Engineer: The target is an anti-sigma factor antagonist from Eubacteriales, and the site mixes exposed hydrophobic side chains with charged ones. How does a 66-residue minibinder cover the greasy parts without burying a charge that has no partner?

The target sequence is: MFFCKSFEFILFSRGEKMKISYENSSGSLMIRLIGDVDDNGIIKARQDIDRLLEKERYYEVVFDFSGVSFMDSTGIGMLLGRYKKLEKLSVPMYVTGTNKQVDKVFFTSGIYEIICKLA

The starting binder is: PALFDGLTEDELVELFKTVHERAVESYRRENGRAPSEEELQDFRGARRREVQRDIRRLARRIRRQQ

Predicted structure:
Amino acid sequence: MFFCKSFEFILFSRGEKMKISYENSSGSLMIRLIGDVDDNGIIKARQDIDRLLEKERYYEVVFDFSGVSFMDSTGIGMLLGRYKKLEKLSVPMYVTGTNKQVDKVFFTSGIYEIICKLA
Amino acid sequence: PALFDGLTEDELVELFKTVHERAVESYRRENGRAPSEEELQDFRGARRREVQRDIRRLARRIRRQQ
């Protein structure tokens, strides 16, 4: 199905630069991802997230995917890296706001075996 | 205990790629064909303990190689 392959490439190439926003509610640090999660945006997002994790004080971290329409495997590496850092600090990490495409990526990759999704 | 302590981010990505590949192979062995993404999701959901066991085994193996 040539049409399906073309559609898949078009979706991948439509990614916008990824941004983050955050809110720290008395130690519950929510980091909201905005835009497509792909190679183009992930490097800066990693640096910004790491800066937040170094400067903020928290007892838990929540990654909010409500602003994410599409995600590929580059997001898996980013999440796993932060999970490892937070696990070492005994700080729980959660995800929330995932759409069906992101849920599928997390289910098939095995992320949900180690990271809990919040309602 | 920190399950992934001592593993690099690249090693974690490879670990989860291996877990994915093993699930696909297990499905193919049982069903005689490659799974769709939805079929794989259902298959792994039904075998959650096996997947978690694979994650633990692979993490330990990678650590031993360091």
């Amino acid at each position: 199905m040539f049409f399906c392959k073309s559609f898949e490439f078009i979706l991948f190439s439509r990614g916008e630069k990824m941004k983050i926003s955050y809110e720290n509610s008395s130690g519950s640090l929510m980091i909201r991802l905005i835009g497509d999660v792909d190679d183009n945006g992930i490097i800066k997002a990693r640096q910004d997230i790491d800066r937040l994790l170094e400067k903020e004080r928290y007892y838990e971290v929540v990654f909010d995917f409500s602003g994410v329409s599409f995600m590929d495997s580059t997001g898996i590496g980013m999440l796993l890296g932060r999970y490892k850092k937070l696990e070492k600090l005994s700080v729980p990490m959660y995800v929330t706001g995932t759409n069906k495409q992101v849920d599928k990526v997390f289910f098939t990759s095995g992320i949900y075996e180690i990271i809990c999704k919040l309602a | 205990p920190a399950l992934f302590d001592g593993l690099t981010e690249d090693e974690l990505v490879e670990l989860f790629k291996t877990v994915h590949e093993r699930a696909v192979e297990s499905y193919r062995r049982e069903n005689g064909r490659a799974p769709s993404e939805e079929e794989l999701q259902d298959f792994r959901g039904a075998r959650r303990r096996e997947v978690q066991r694979d994650i633990r085994r692979l993490a330990r193996r990678i650590r031993r190689q360091q």

Analyst: We can compare each mutant with the incumbent, the best design up to that point. All substitutions are in the binder. The structures and binding effects are model predictions, so experiments might show something else.

Engineer: What does A2->D/L7->F do?

Analyst: Both positions lie in the binder's opening loop, where A2 rests against target E87 and L7 grazes target K84. The predicted effect is negative, with no reliable placement of the binder. Aspartate may be repelled by target E87, but the phenylalanine could also be responsible.

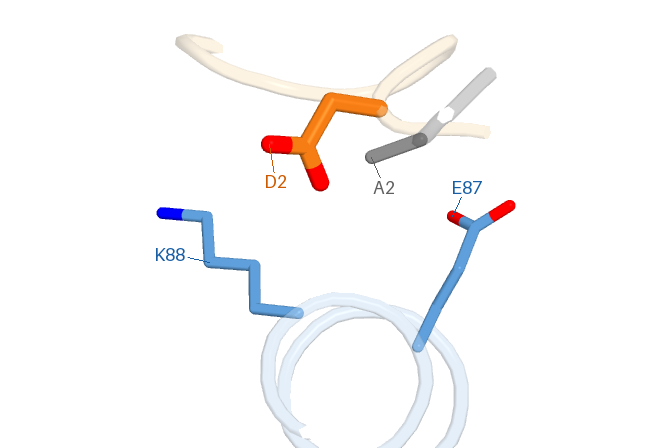
A2->D is shown near target E87 and K88, with the old side chain gray, the new one orange and target residues blue. These views use one predicted model apiece and draw its polar contacts as dashes; the text goes by what most predictions agree on, which may be fewer bonds.

Engineer: And E37->Q?

Analyst: E37, in the binder's second helix, forms a salt bridge with target K104. The substitution is predicted to be tolerated, with no real gain, so the incumbent stays. Glutamine lies against target K104 and F107, and that packing may offset the lost charge pair.

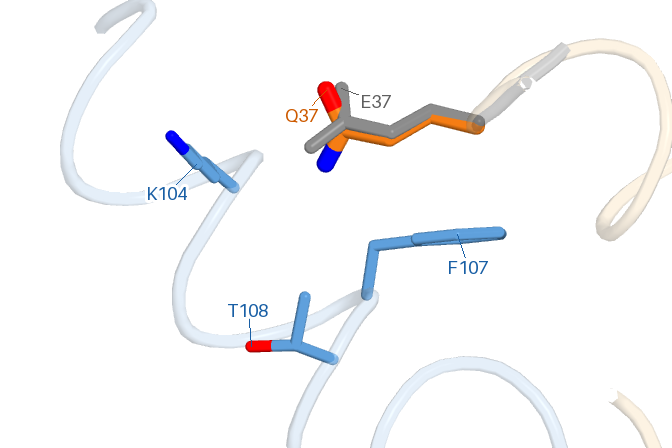
E37->Q is shown with target K104, F107 and T108, the old binder overlaid on the new pose.

Engineer: What about L3->P/D5->T?

Analyst: In the loop, the L3 backbone hydrogen-bonds to target E87, and D5 pairs with target K88. This mutant is computed to be unfavorable, and its pose is uncertain. Proline restricts the backbone and lacks an amide hydrogen, while threonine removes a charge, so either could loosen the loop.

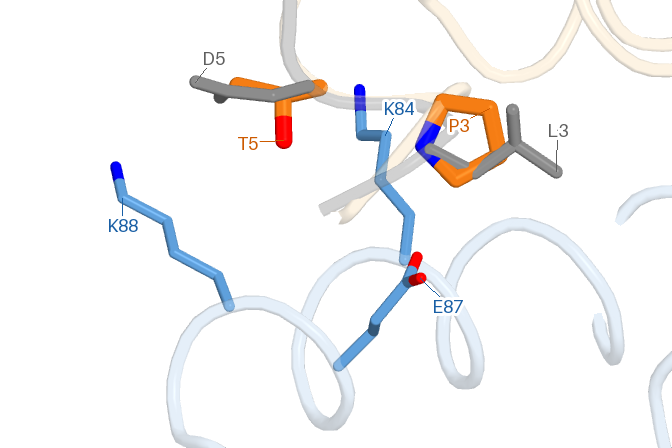
L3->P/D5->T is shown beside target K84, E87 and K88.

Engineer: How does P1->H/E37->K fare?

Analyst: The binder's terminal P1 only brushes target E87, while E37 has its salt bridge to target K104. The pair is predicted to be damaging, and no dependable pose emerges. Since neutral glutamine is tolerated at position 37, repulsion between lysines is a likelier cause than loss of the bridge, though histidine may contribute.

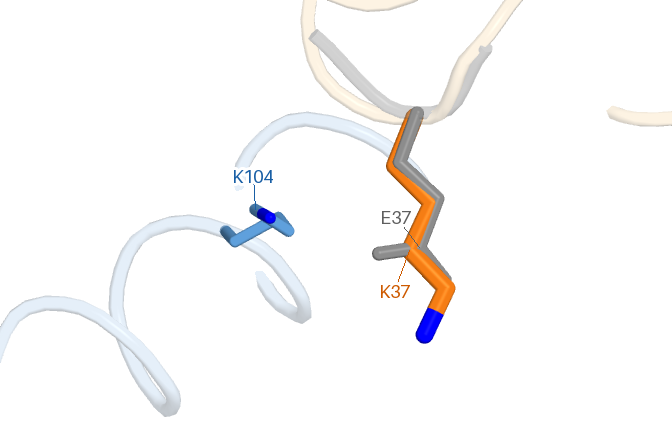
E37->K is overlaid on the earlier pose beside target K104.

Engineer: What happens with A2->R/E9->D?

Analyst: A2 touches target E87. E9, in the binder's first helix, bridges target R46 and R82 while lying over target G77 and G81. The predicted effect is negative, leaving the binder without a clear position. Aspartate keeps the charge but is one methylene shorter, so it may not reach both arginines. Its effect can't be separated from that of A2->R.

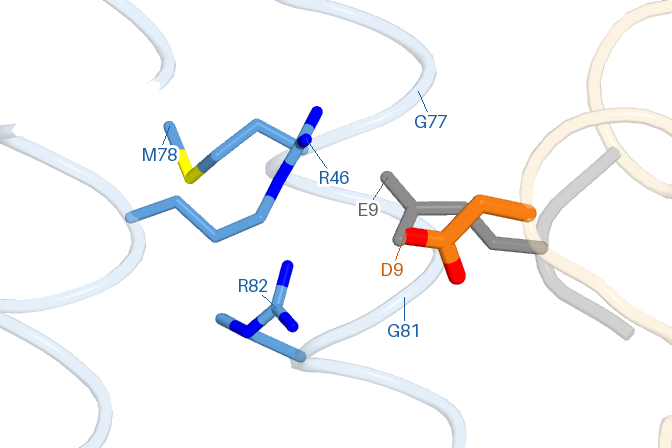
E9->D is shown among target R46, G77, G81 and R82.

Engineer: And F16->M/Q41->N?

Analyst: F16, in the first helix, sits against target L80, S109, G110 and I114, and Q41, in the second, against target F107. This mutant is computed to be strongly favorable and becomes the incumbent.

M16 contacts target L80, G110, E113 and I114, while N41 hardly reaches target F107. Binder V19 now meets target E113, and binder H20 leans on target F107 and hydrogen-bonds to its backbone. Binder E37 and V51 lose their packing on target K104 and E113, respectively. Flexible methionine and shorter asparagine may let the helices settle differently, but neither can take the credit alone.

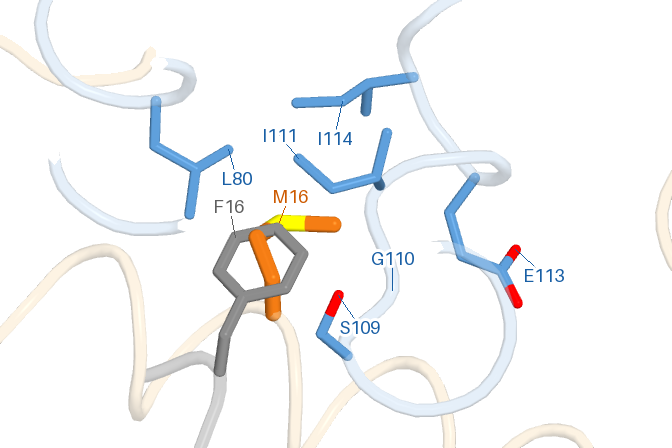
F16->M is shown with target L80, S109, G110, E113 and I114.

Engineer: From that incumbent, what does D5->Y/V19->K do?

Analyst: D5 makes the loop's salt bridge to target K88, and V19, in the first helix, touches target E113. The predicted effect is strongly negative, with no trustworthy pose. Lysine near glutamate looks attractive, but it may not fit where valine does, and tyrosine gives up a charge pair.

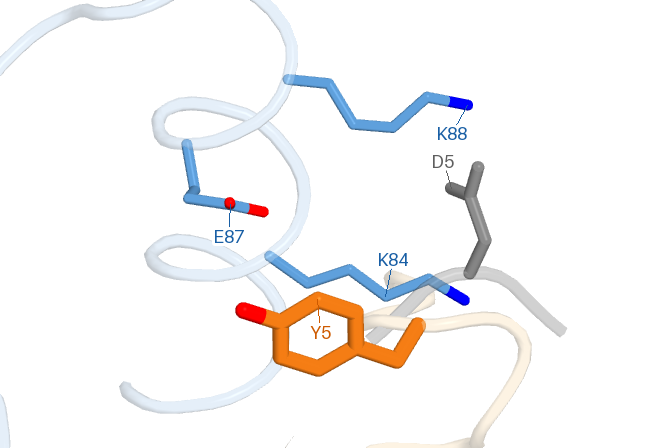
D5->Y is overlaid on the earlier pose near target K84, E87 and K88.

Engineer: What about A2->G?

Analyst: A2 now only skims target E87 and K88. The predicted effect is neutral, and the incumbent is unchanged. Glycine makes the same marginal contacts, suggesting that the methyl group contributes little.

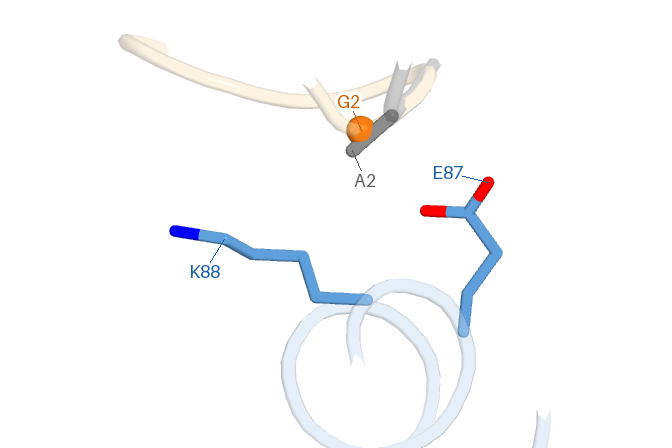
A2->G is shown beside target E87 and K88.

Engineer: And A2->G/L40->V?

Analyst: A2 has those same light contacts, and L40, in the second helix, rests on target F107. The combination is predicted to be advantageous, and both substitutions carry forward.

V40 touches target F107, Y112 and E113. Binder H20 gains contact with target G110 and a hydrogen bond to target E113, which loses its contacts with binder V19 and R44, including a salt bridge. Binder E37 also approaches the like-charged target D103. Because glycine alone is neutral, valine probably drives the gain, perhaps because a smaller side chain lets the helix sit closer.

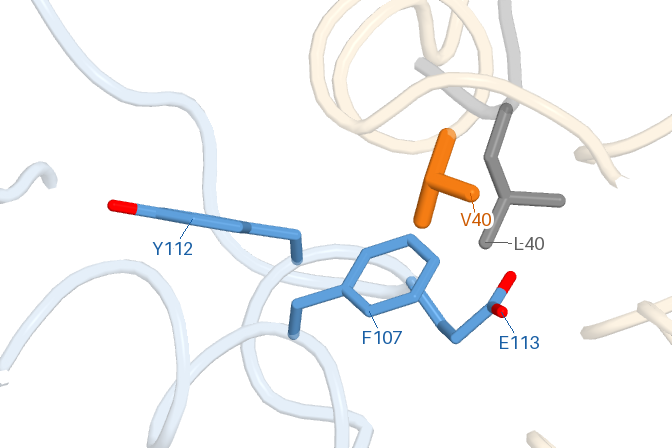
L40->V is shown with target F107, Y112 and E113, the old binder overlaid on the new pose.

Engineer: How does F4->Y/P35->R compare?

Analyst: Loop residue F4 nestles against target Y83, K84 and I114, while P35, between the first two helices, grazes target F107. The mutant is computed to be highly unfavorable. The binder takes a different pose, with Y4 touching target L80 and I114 and hydrogen-bonding to the backbone of target S109. R35 finds no lasting partner. The hydroxyl's need for a partner or the loss of proline's rigidity could explain the shift.

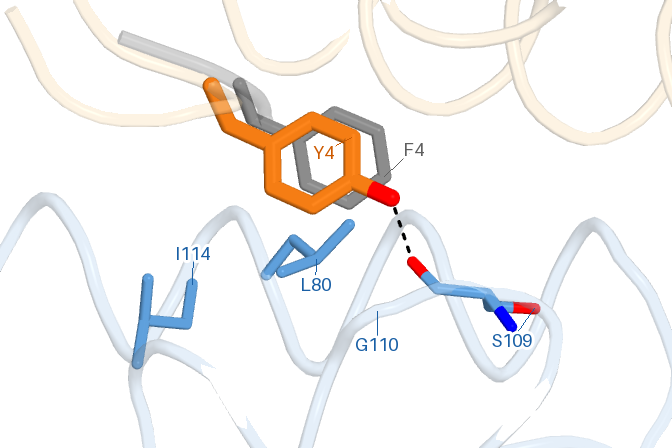
F4->Y is shown with target L80, S109 and I114, the old binder overlaid on the new pose.

Engineer: What about L12->Y/P35->F?

Analyst: L12, in the first helix, lies against target L80 and K84, and P35 has its faint contact with target F107. This pair is predicted to be severely damaging, and the pose is unresolved. Tyrosine may be too bulky or polar for leucine's place, although replacing proline may also disturb the loop.

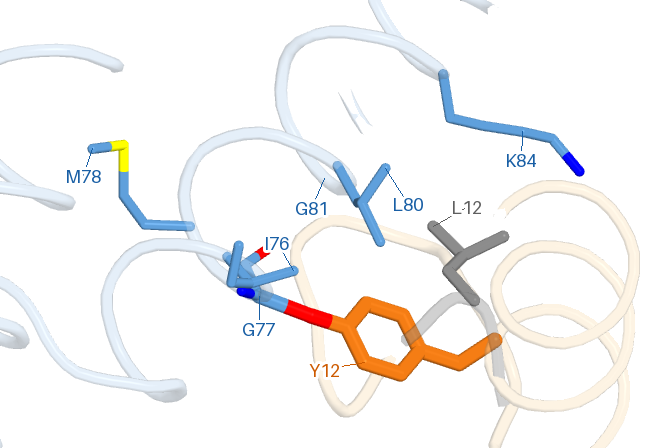
L12->Y is shown among target G77, L80, G81 and K84.

Engineer: And E9->F/L12->A?

Analyst: E9 pairs with target R46 and R82, and L12 covers target L80 and K84. The predicted effect is strongly negative, with no convincing placement. Phenylalanine cannot form salt bridges and alanine covers less hydrophobic surface, so two neighboring anchors are probably weakened together.

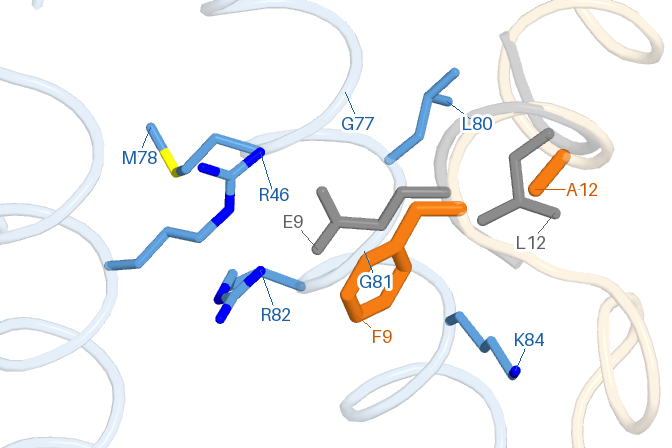
E9->F/L12->A is overlaid on the earlier pose near target R46, L80, R82 and K84.

Engineer: What does H20->Y do?

Analyst: H20, in the first helix, touches target F107, T108 and G110, with hydrogen bonds to the target's F107 backbone and E113. The substitution is computed to be unfavorable. Tyrosine still meets target F107 and T108 but makes neither bond. Binder N41 and R44 gain packing, while binder V40 loses target Y112 and E113. Histidine's compact ring and two nitrogens probably suit this polar spot better.

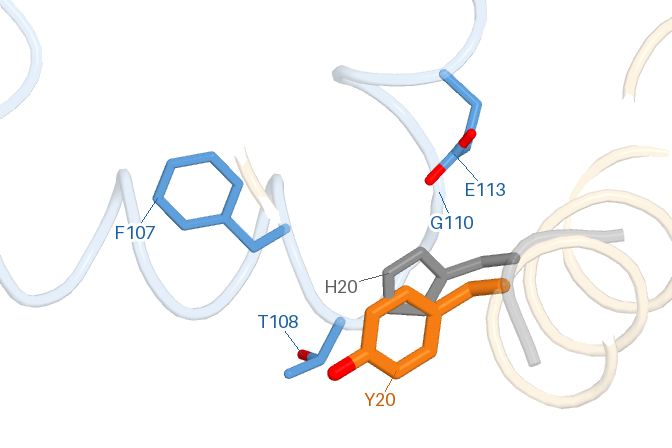
H20->Y is shown with target F107, T108, G110 and E113.

Engineer: And L7->F by itself?

Analyst: In the incumbent's loop, L7 hydrogen-bonds through its backbone to target K84. Phenylalanine is predicted to be very damaging. That bond survives, yet binder V40 loses target Y112 and E113, and binder N41 loses target C116. The local contacts don't explain the result, though the ring might shift the binder as a whole.

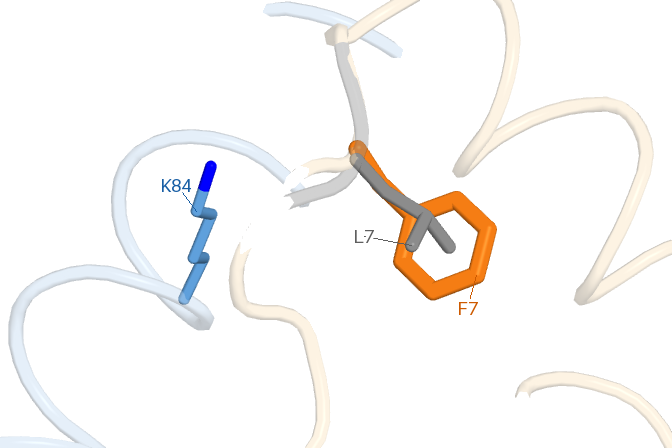
L7->F is shown beside target K84.

Engineer: What happens with R48->Y?

Analyst: R48, in the third helix, has no consistent target contact in the incumbent. The predicted effect is positive, making this mutant the new incumbent. Y48 lies against target F107 and T108, while binder N41 loses contact with target C116. An aromatic ring plausibly covers that patch better than a mobile, charged arginine.

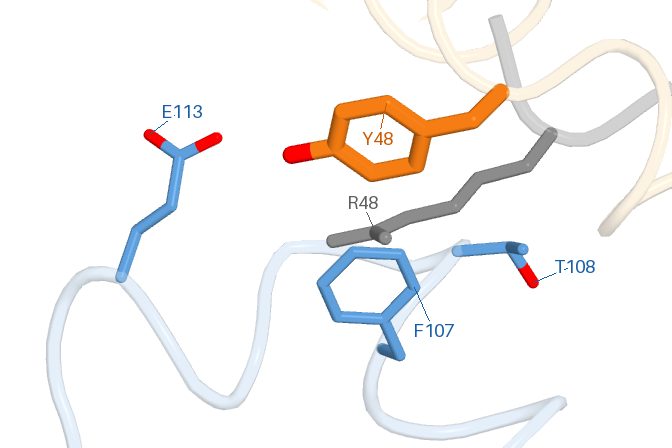
R48->Y is shown with target F107, T108 and E113, the old binder overlaid on the new pose.

Engineer: How about K17->M?

Analyst: K17, in the first helix, touches target S73. The substitution is computed to be strongly unfavorable. Methionine contacts target S109 instead, and binder M16 picks up target G110. Lysine may suit a polar, exposed edge, whereas methionine may draw the helix out of position.

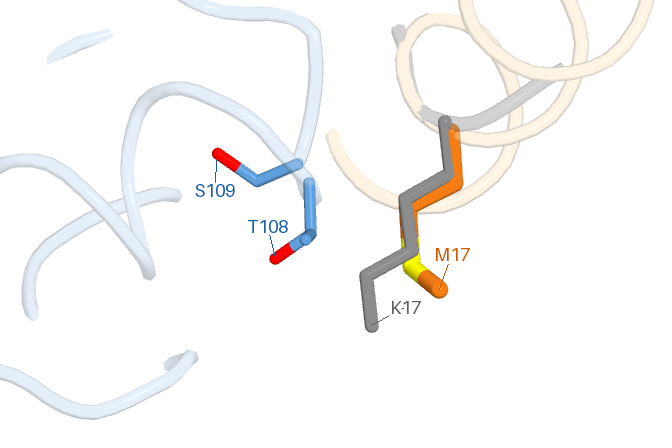
K17->M is shown with target T108 and S109, the old binder overlaid on the new pose.

Engineer: And L12->Q/D42->H?

Analyst: L12 rests on target L80, and D42, in the second helix, forms a salt bridge with target K104. The predicted effect is strongly negative, and no credible pose results. Putting an amide against a hydrophobic patch and removing a charge pair could each be costly.

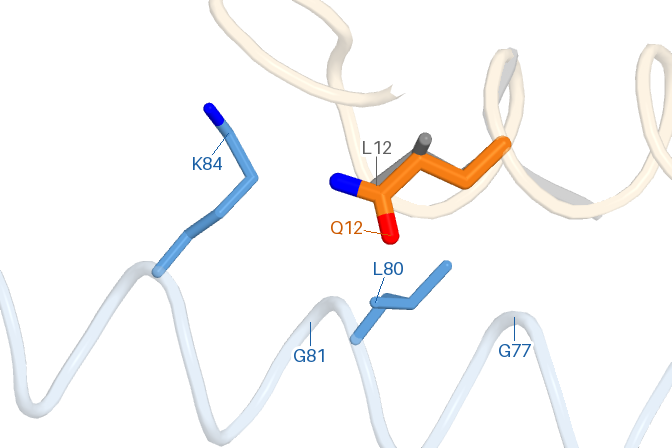
L12->Q is overlaid on the earlier pose near target G77, L80, G81 and K84.

Engineer: Which design comes out best overall?

Analyst: The one carrying A2->G/F16->M/L40->V/Q41->N/R48->Y. Relative to the start, it is computed to be strongly favorable, and its interface is predicted with confidence.

Its sequence is: PGLFDGLTEDELVELMKTVHERAVESYRRENGRAPSEEEVNDFRGARYREVQRDIRRLARRIRRQQ

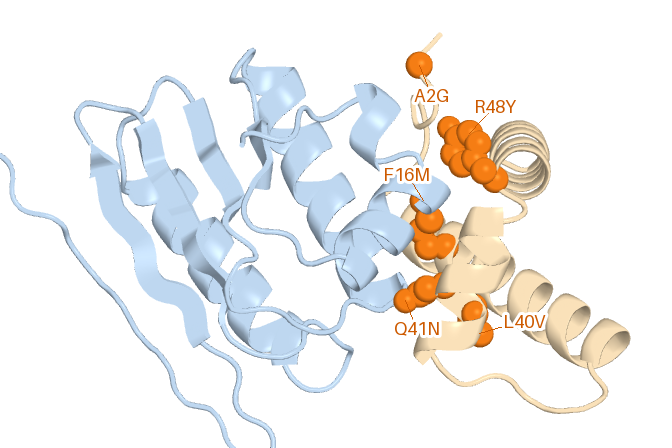
The whole final complex shows the target in pale blue and the binder in pale orange, with side chains that differ from the start as orange spheres.

Engineer: So what does this target want from a binder?

Analyst: The predictions favor hydrophobic cover flanked by matched charges. Binder F4 and L12 cover target L80, and flexible M16 ends up against target S73, I76 and S109. Around them, a long acidic side chain at binder position 9 reaches target R46 and R82, binder D42 pairs with target K104, and binder R56 with target E113. An aromatic ring at binder position 48 suits target F107 and T108, with nearby hydrogen bonds from binder N41, R44 and Q52.

Within the binder, the predictions also favor leucine over phenylalanine at 7 and lysine over methionine at 17. H20 and V40 are preferred where they are compared, though neither is among the final design's main contacts. Glycine at 2 and glutamine at 37 are tolerated.

The modelled results argue against shortening or removing the acid at 9, making position 12 small, polar or aromatic, and placing a positive charge opposite target K104. Those warnings come from paired substitutions, so the blame on any one position remains an inference.